# Fitting a minibinder to a bacterial NADH pyrophosphatase

A tryptophan closes the chain of the target, a bacterial NADH pyrophosphatase, and forms part of the site where a 72-residue helical minibinder is modelled to sit. Every structure and binding change described here is a computational prediction, not an observation.

Target sequence: MEKFKIIPAVYLTVIKDNKILLSLRSNTGYCDGMYSFIAGHVESNESVTCAMSREAKEEAAIQIDPKNLKVLLTMHRKTPNSDWVDFFLKADSIKGVFKNMEPKKCKELKFFDLNNLPQNIVPNVLRAIECIQKEISFVEFGW

Starting binder: SESDAIVEKILKQLFKDLGDNSELFNHHVFQAIINGPTEIVKKMLEDMFGGDKLTDEQLEKIREAARKRREQ

Predicted complex (target, then binder):
């Protein structure tokens, strides 16, 4: 009997001086032209915090010790093709300067004022920003 | 019709996920849907809610519903 798969994903929430870091998706095949977070899939034999650390290094050239990561929000998300568990993480300490290391898949990596967000944010990310600001730690999306 | 059923499914889900809890977040989502480039908005809706490709007519119905909701 085949079992349904659920896909764990990690999203890095970076808020500094009332600004939030957003990544403009390009050539990824999913919500391209929309702003999201630094994010990726959790791979085989990889913990959530290790996945977040790896994606942060690959996408933005920053170093995060997995021990300094904490989950702010868990999102159980349904899309037409898959079920997801999205972990939105904050880092207590980050080494390095954010650089766009994947310019073919990320057109822009930029801080935006929380009071003047771009209009084209991926809907689950927009919901996550709302939840994090309200200190809501769990949400269902697409159900 | 089946075309209208798909539009209603997307609108119901969109309003459920984003519409009940914040007028600010409703406004952001509806502005993106109304004013965004057609192919970007169609792809986003298909990826997040619809599954299958949307026609320009279906998108316009979604945009019109978003405009009406924003005016409320």

At the start, the binder's first helix lies along the target's F141, G142 and W143. Its second meets the target's L117, Q119, L126 and E130, and its third covers the target's G29 to M34 and reaches P123. Each design makes replacements in the best design so far and is compared with it.

## Design 1

How is binding affected by D17->V + K43->S?

Prediction: Very positively. In helix 1, V17 still rests on the target's F141, although the aspartate's hydrogen bond to the G142 backbone is gone. In helix 3, S43 gives up the lysine's bond to the target's G29 backbone and only grazes C31 and D32. Meanwhile, binder H28 gains backbone bonds to the target's P118 and Q119, and binder F25 reaches P123. Valine plausibly suits an aromatic neighbour better than a charge does, but neither replacement is tested alone. Both are carried forward.

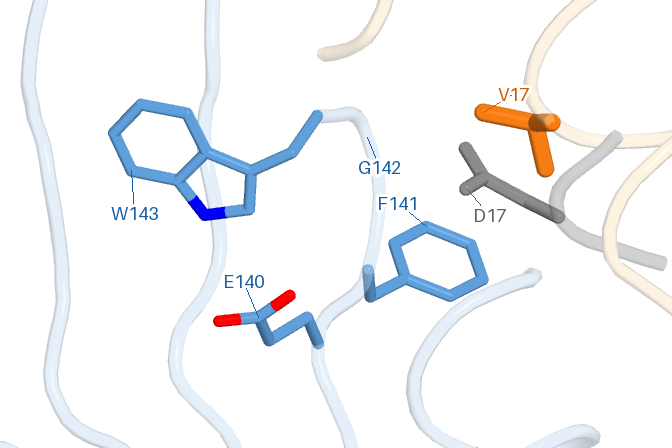
D17->V beside the target's E140 to W143, with the old side chain in gray, the new one in orange and target residues in blue. These views use one predicted model apiece and draw its polar contacts as dashes; the description keeps to bonds found in a majority of the models.

## Design 2

Does the D20->K + I40->T variant improve binding to the target?

Prediction: Yes, a large improvement. D20 in helix 1 hardly meets the target's W143, whereas K20 hydrogen-bonds to its backbone. A positive charge may suit the acidic end of the modelled chain. T40 in helix 3 covers the target's G33 and M34 as isoleucine does, and nearby binder S43 gains a bond to the target's C31 backbone. The pair shares the credit and joins the best design so far.

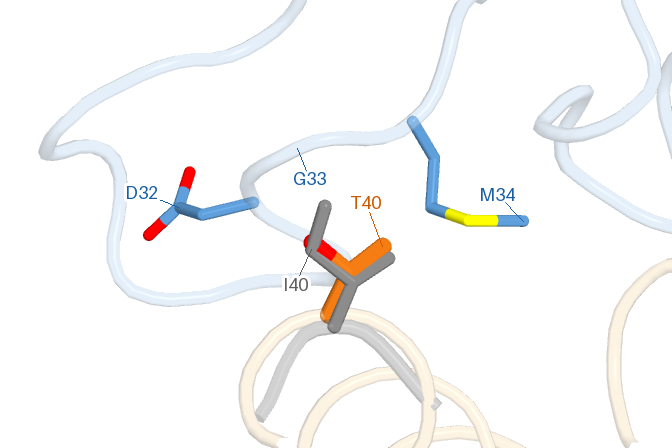
I40->T beside the target's D32, G33 and M34.

## Design 3

What does K16->E + K20->L do to binding?

Prediction: It weakens binding severely, leaving no reliable bound arrangement. Before the change, both helix 1 lysines engage the target's W143, K16 by packing and K20 through a backbone hydrogen bond. Leucine's side chain cannot make that bond, and glutamate reverses a charge, so the chain end may lose favorable partners. Both lysines stay.

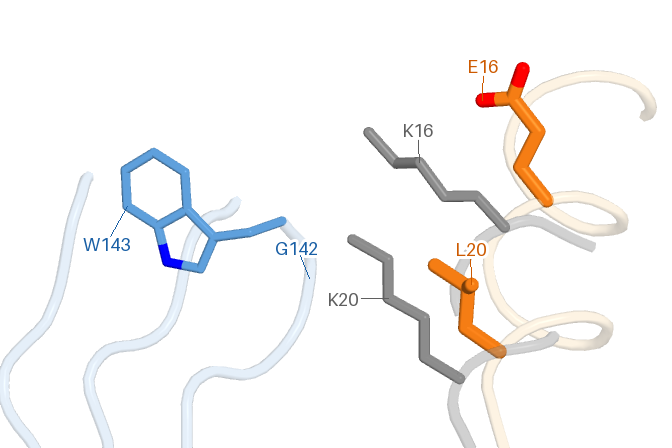
K16->E + K20->L near the target's G142 and W143.

## Design 4

How is binding affected by M48->Y?

Prediction: Very negatively. Like methionine, this helix 3 tyrosine lies against the target's C31, V122, P123 and N124, and it even adds a hydrogen bond to N124. However, binder F25 loses the target's P123, and binder H28 loses L117 and its bond to Q119. The rigid ring probably fits less well than flexible methionine and displaces helix 2. M48 stays.

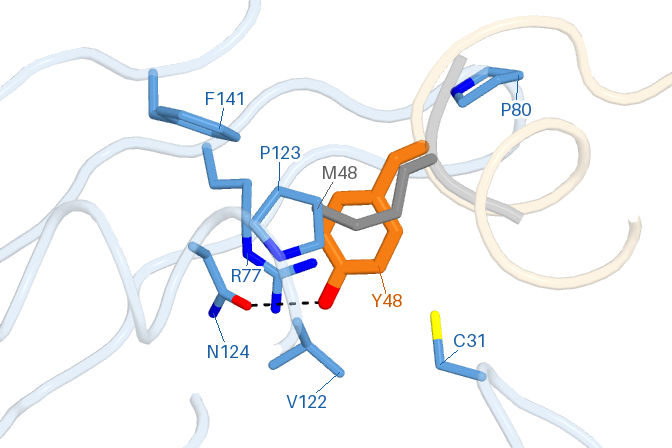
M48->Y among the target's C31, V122, P123 and N124.

## Design 5

Does Q13->N + M48->Y represent an improvement in binding?

Prediction: No, a large regression. The shorter N13 in helix 1 loses glutamine's bond to the target's G142 backbone. Y48 again bonds to the target's N124 and now also touches Y30 and F141, but binder F25, H28 and A32 all give up contacts. Design 4 suggests that tyrosine is enough to explain the decline. Neither replacement is kept.

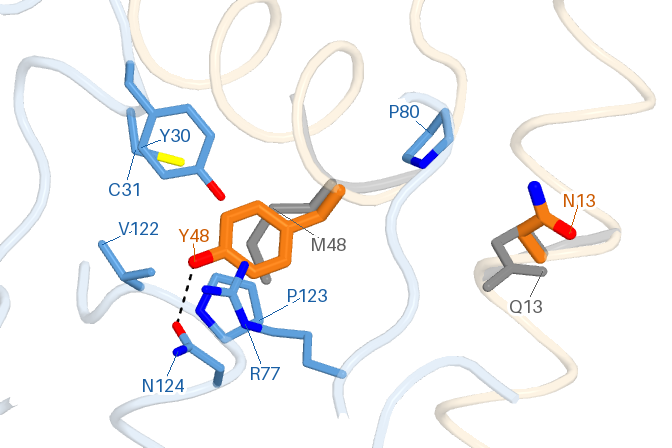
Q13->N + M48->Y, with the target's Y30, C31, V122, P123 and N124.

## Design 6

What does N21->H do to binding?

Prediction: It weakens binding greatly. In the loop after helix 1, histidine preserves asparagine's hydrogen bond to the target's R127 and adds packing against R127 and F141. Binder V17 gains the target's G142, while binder H28 loses L117. These contacts do not readily explain so large a drop, though the ring may strain a loop suited to a smaller residue. N21 remains.

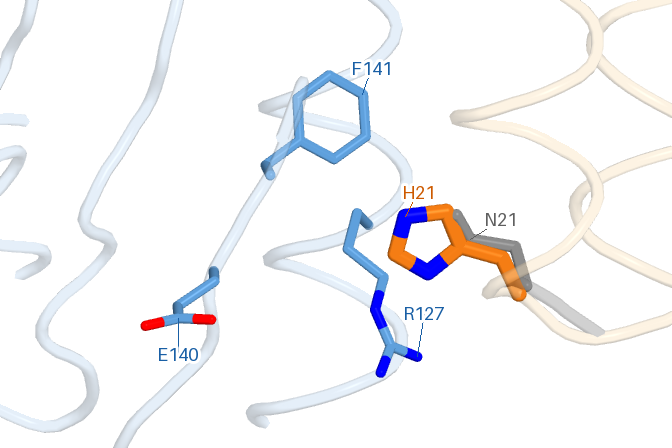
N21->H beside the target's R127, E140 and F141.

## Design 7

How is binding affected by Q31->R + T40->I?

Prediction: Very negatively. Binder Q31 in helix 2 leans on the target's Q119, which arginine only brushes. Isoleucine returns to position 40 and covers the target's G33 and M34 as before, but binder S43 loses its bond to the target's C31, and binder H28 loses L117. The S43 bond arrives with threonine in design 2, hinting that T40 supports it, although both comparisons include another replacement. The pair is dropped.

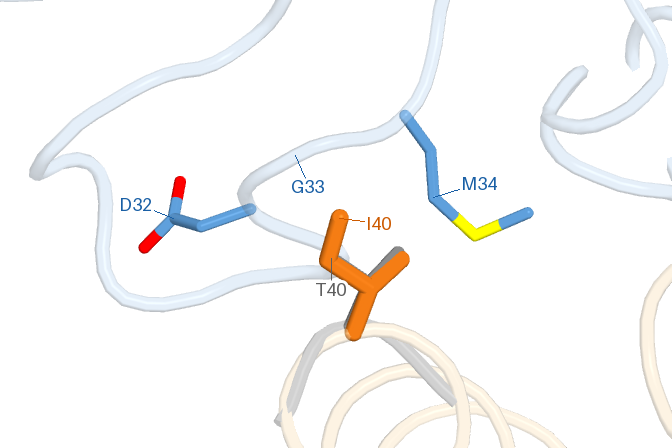
T40->I next to the target's D32, G33 and M34.

## Design 8

Does the K16->E + H28->R variant improve binding?

Prediction: No, a regression. E16 no longer holds the target's W143. In helix 2, H28 nestles against the target's L117, Q119, I121 and L126 and bonds to the P118 and Q119 backbone, whereas arginine retains only L126. A compact ring with polar nitrogens seems well matched to this mix of greasy side chains and exposed backbone. Either replacement could cause the decline, and neither is kept.

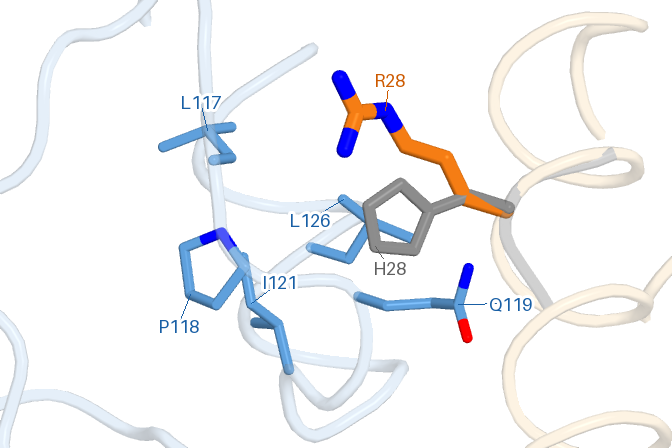
H28->R by the target's L117, P118, Q119, I121 and L126.

## Design 9

What does F30->L do to binding?

Prediction: It strengthens binding. Neither phenylalanine nor leucine at this helix 2 position makes a lasting contact with the target, but neighbouring binder V29 now meets the target's P123. The effect is presumably indirect, with the smaller side chain letting the helix settle differently. L30 joins the best design so far.

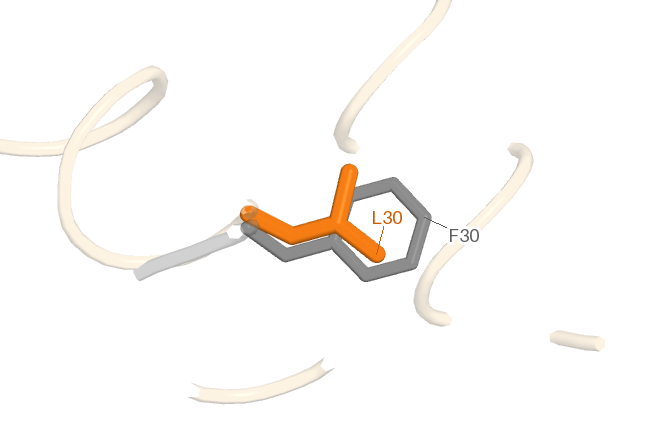
F30->L, with no target residue near enough to be drawn.

## Design 10

How is binding affected by M48->N + G50->R?

Prediction: Very negatively. Of methionine's partners on the target, C31, V122, P123 and N124, asparagine keeps only P123. Position 50, also in helix 3, merely skims the target's P80 as either glycine or arginine. Binder F25 and H28 lose contacts too. A short polar residue probably leaves the space at position 48 underfilled, though arginine may contribute. Both are discarded.

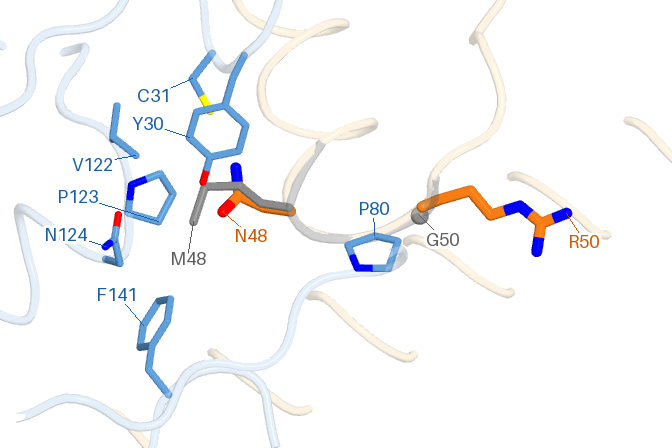
M48->N + G50->R, with the target's C31, P80, V122, P123 and N124.

## Design 11

Does the V29->A variant represent an improvement in binding?

Prediction: No, a large regression. Binder V29 in helix 2 reaches the target's P123, while alanine loses it and scarcely touches L126. Binder Q31 gains a bond to the target's Q119, but binder Q13 and S43 lose their hydrogen bonds and H28 leaves the target's L117. Valine's methyl groups appear to help seat the whole binder, and it stays.

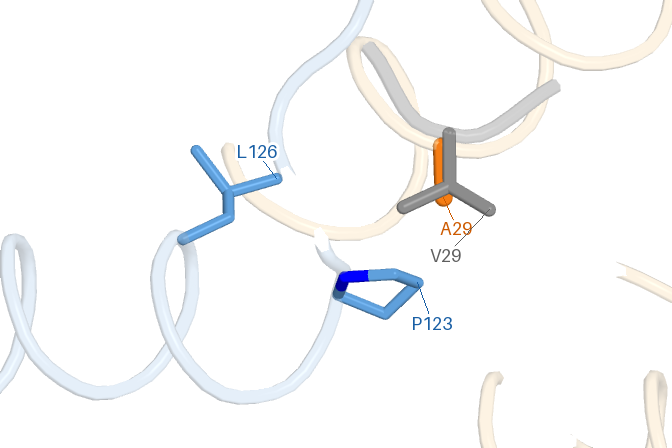
V29->A near the target's P123 and L126.

## Design 12

What does F49->K do to binding?

Prediction: It weakens binding sharply, and no dependable complex emerges. F49 in helix 3 has only a glancing contact with the target's P80 in the best design so far, so direct contacts do not explain this. The ring may support the binder's own hydrophobic core, where a charge would be costly. F49 is retained.

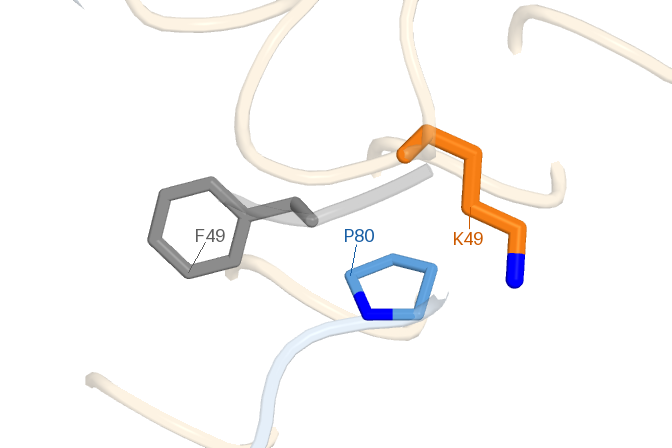
F49->K near the target's P80.

## Design 13

How is binding affected by Q13->N?

Prediction: It isn't, really. Asparagine is one carbon shorter and loses glutamine's hydrogen bond to the target's G142 backbone, with no steady contact in its place. That helix 1 bond thus seems dispensable, which further points to tyrosine as the problem in design 5. With nothing gained, Q13 stays.

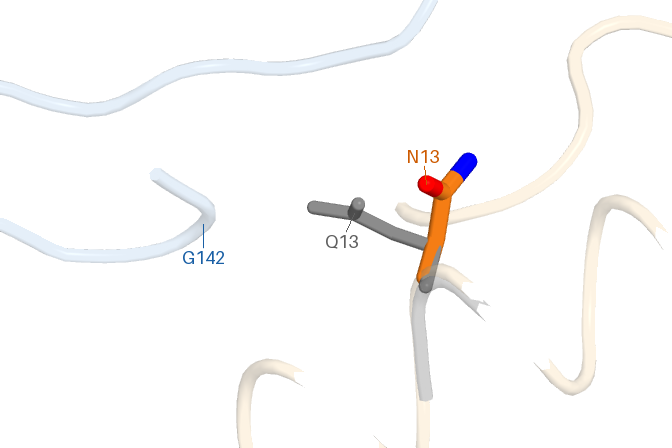
Q13->N beside the target's G142.

## Design 14

Does the N21->W variant improve binding to the target?

Prediction: No, a large regression. Tryptophan spreads from the binder's loop across the target's R127, E130, C131 and I136 but forfeits the hydrogen bond to R127. Binder Q13 loses its bond, and binder H28 slips off the target's L117 and I121. As with histidine, a ring here adds local packing at an apparent cost to the wider fit. N21 is kept.

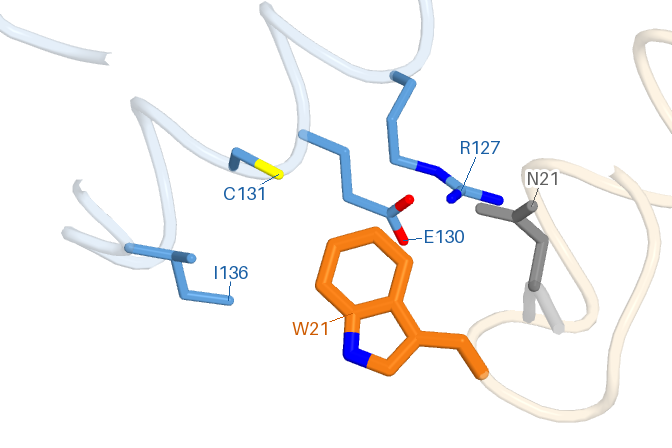
N21->W against the target's R127, E130, C131 and I136.

## Design 15

What does F25->E + E46->D do to binding?

Prediction: It weakens binding drastically, with no credible placement on the target. F25 in helix 2 normally lies among the target's P123, L126, R127 and F141, while E46 in helix 3 hardly reaches P80. Putting a charge on that largely nonpolar patch is the likelier cause, although the pair cannot establish it. Neither replacement is adopted.

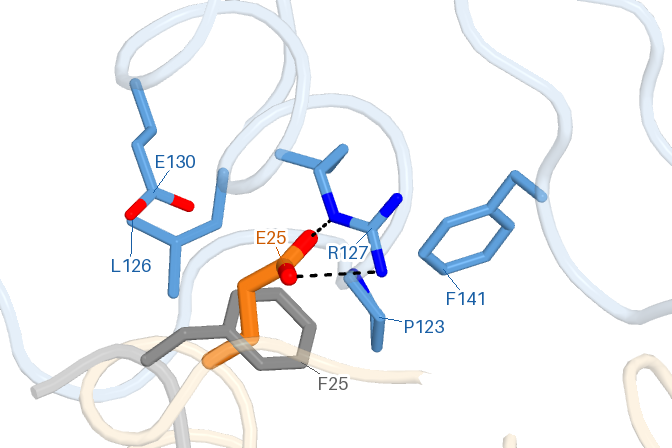
F25->E among the target's P123, L126, R127, E130 and F141.

## Design 16

How is binding affected by T40->S + F49->A?

Prediction: Very negatively, and the bound arrangement becomes uncertain. Serine lacks a methyl group that T40 can offer the target's G33 and M34. Alanine removes the ring of F49, which only grazes the target's P80. A weakened binder core would also fit the lysine result at position 49, but either helix 3 replacement could matter. Both are dropped.

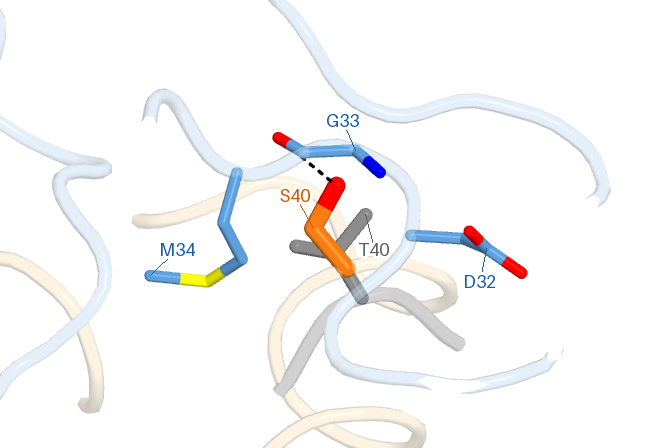
T40->S beside the target's D32, G33 and M34.

## Design 17

Does the F25->M variant represent an improvement in binding?

Prediction: No, a large regression. Methionine keeps the target's L126 and picks up E130, but abandons P123, R127 and F141. Binder M48 gains the target's F141, while binder H28, V29 and S43 lose contacts. Hydrophobicity alone seems insufficient at this helix 2 position, where a broad, flat ring can span the patch. F25 stays.

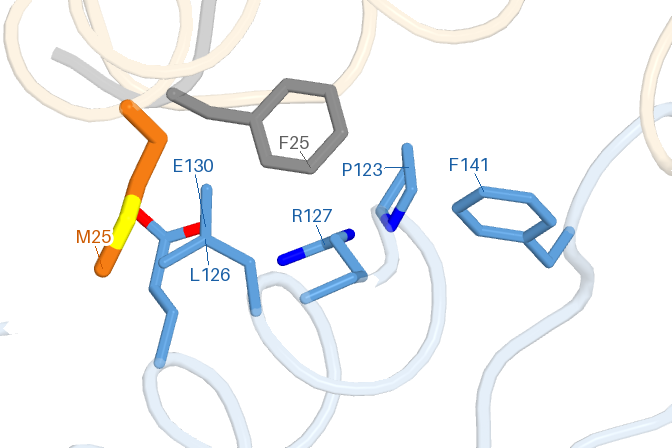
F25->M by the target's P123, L126, R127, E130 and F141.

## Design 18

What does T40->Y + D47->L do to binding?

Prediction: It weakens binding greatly, leaving no trustworthy complex. Binder D47 in helix 3 rests on the target's Y30 and bonds to the C31 backbone, which leucine's side chain cannot do. Tyrosine may also be too bulky for the spot T40 occupies over the target's G33 and M34. The effects cannot be separated, and neither replacement is kept.

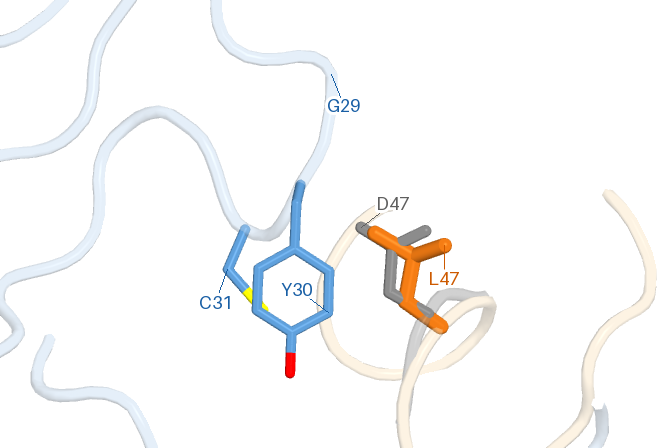
D47->L near the target's G29, Y30 and C31.

## Design 19

How is binding affected by S43->H + E46->P?

Prediction: Negatively. Histidine loses serine's bond to the target's C31 backbone and finds no steady partner. Proline, like glutamate, only skims the target's P80, but it may distort helix 3 because it lacks a backbone amide hydrogen. Binder H28 also loses the target's L117 and I121, and binder M48 loses N124. Either replacement could be responsible, and both are discarded.

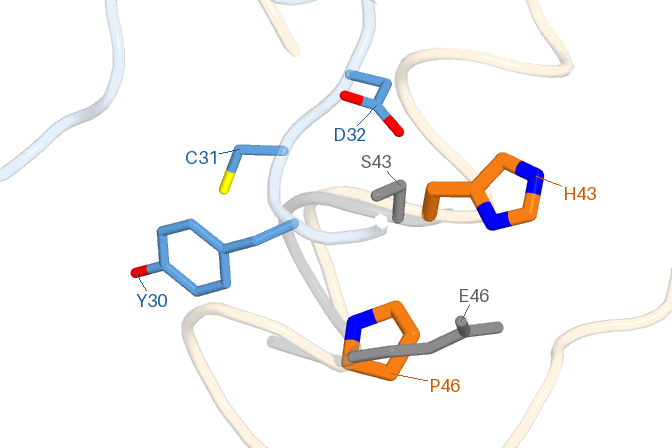
S43->H + E46->P near the target's Y30, C31 and D32.

## The resulting binder

Design 9 is the best overall, carrying D17->V + D20->K + F30->L + I40->T + K43->S. Its modelled interface is confident, and its predicted binding is far better than that of the starting binder.

Final binder: SESDAIVEKILKQLFKVLGKNSELFNHHVLQAIINGPTETVKSMLEDMFGGDKLTDEQLEKIREAARKRREQ

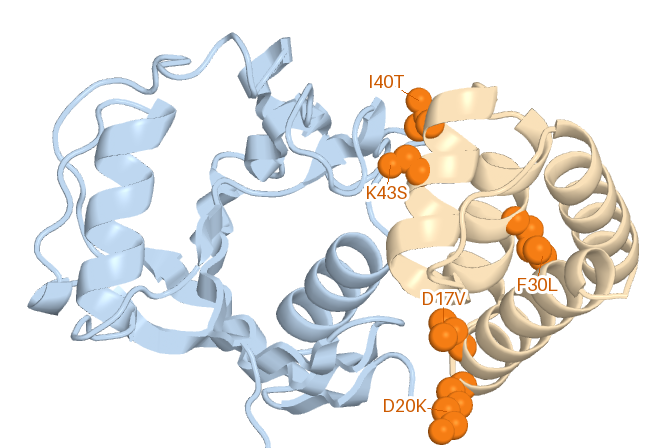
The whole final complex, with the target in pale blue, the binder in pale orange and side chains that differ from the start as orange spheres.

## What does this target want from a binder?

The predictions favor a close hydrophobic fit around the target's P123. The binder supplies an aromatic ring at F25, a branched side chain at V29 and flexible methionines at M44 and M48, of which M44 is never varied. Away from the interface, they favor leucine over phenylalanine at binder position 30 and the retention of F49.

Around this centre, the favored binder has compact polar residues: N21 for the target's R127, H28 for the P118 and Q119 backbone, and T40, S43 and D47 along the target's Y30 to M34. V17 covers the target's F141, while K16 and K20 engage W143. Apart from N21, these preferences rest on paired replacements and are less certain. The bond made by binder Q13 appears optional.

The predictions disfavor rings at binder positions 21 and 48, shrinking V29, and giving up the ring at 25 or 49. An extra local contact is no guarantee of progress, since several designs gain one while H28 loosens its hold elsewhere and predicted binding falls.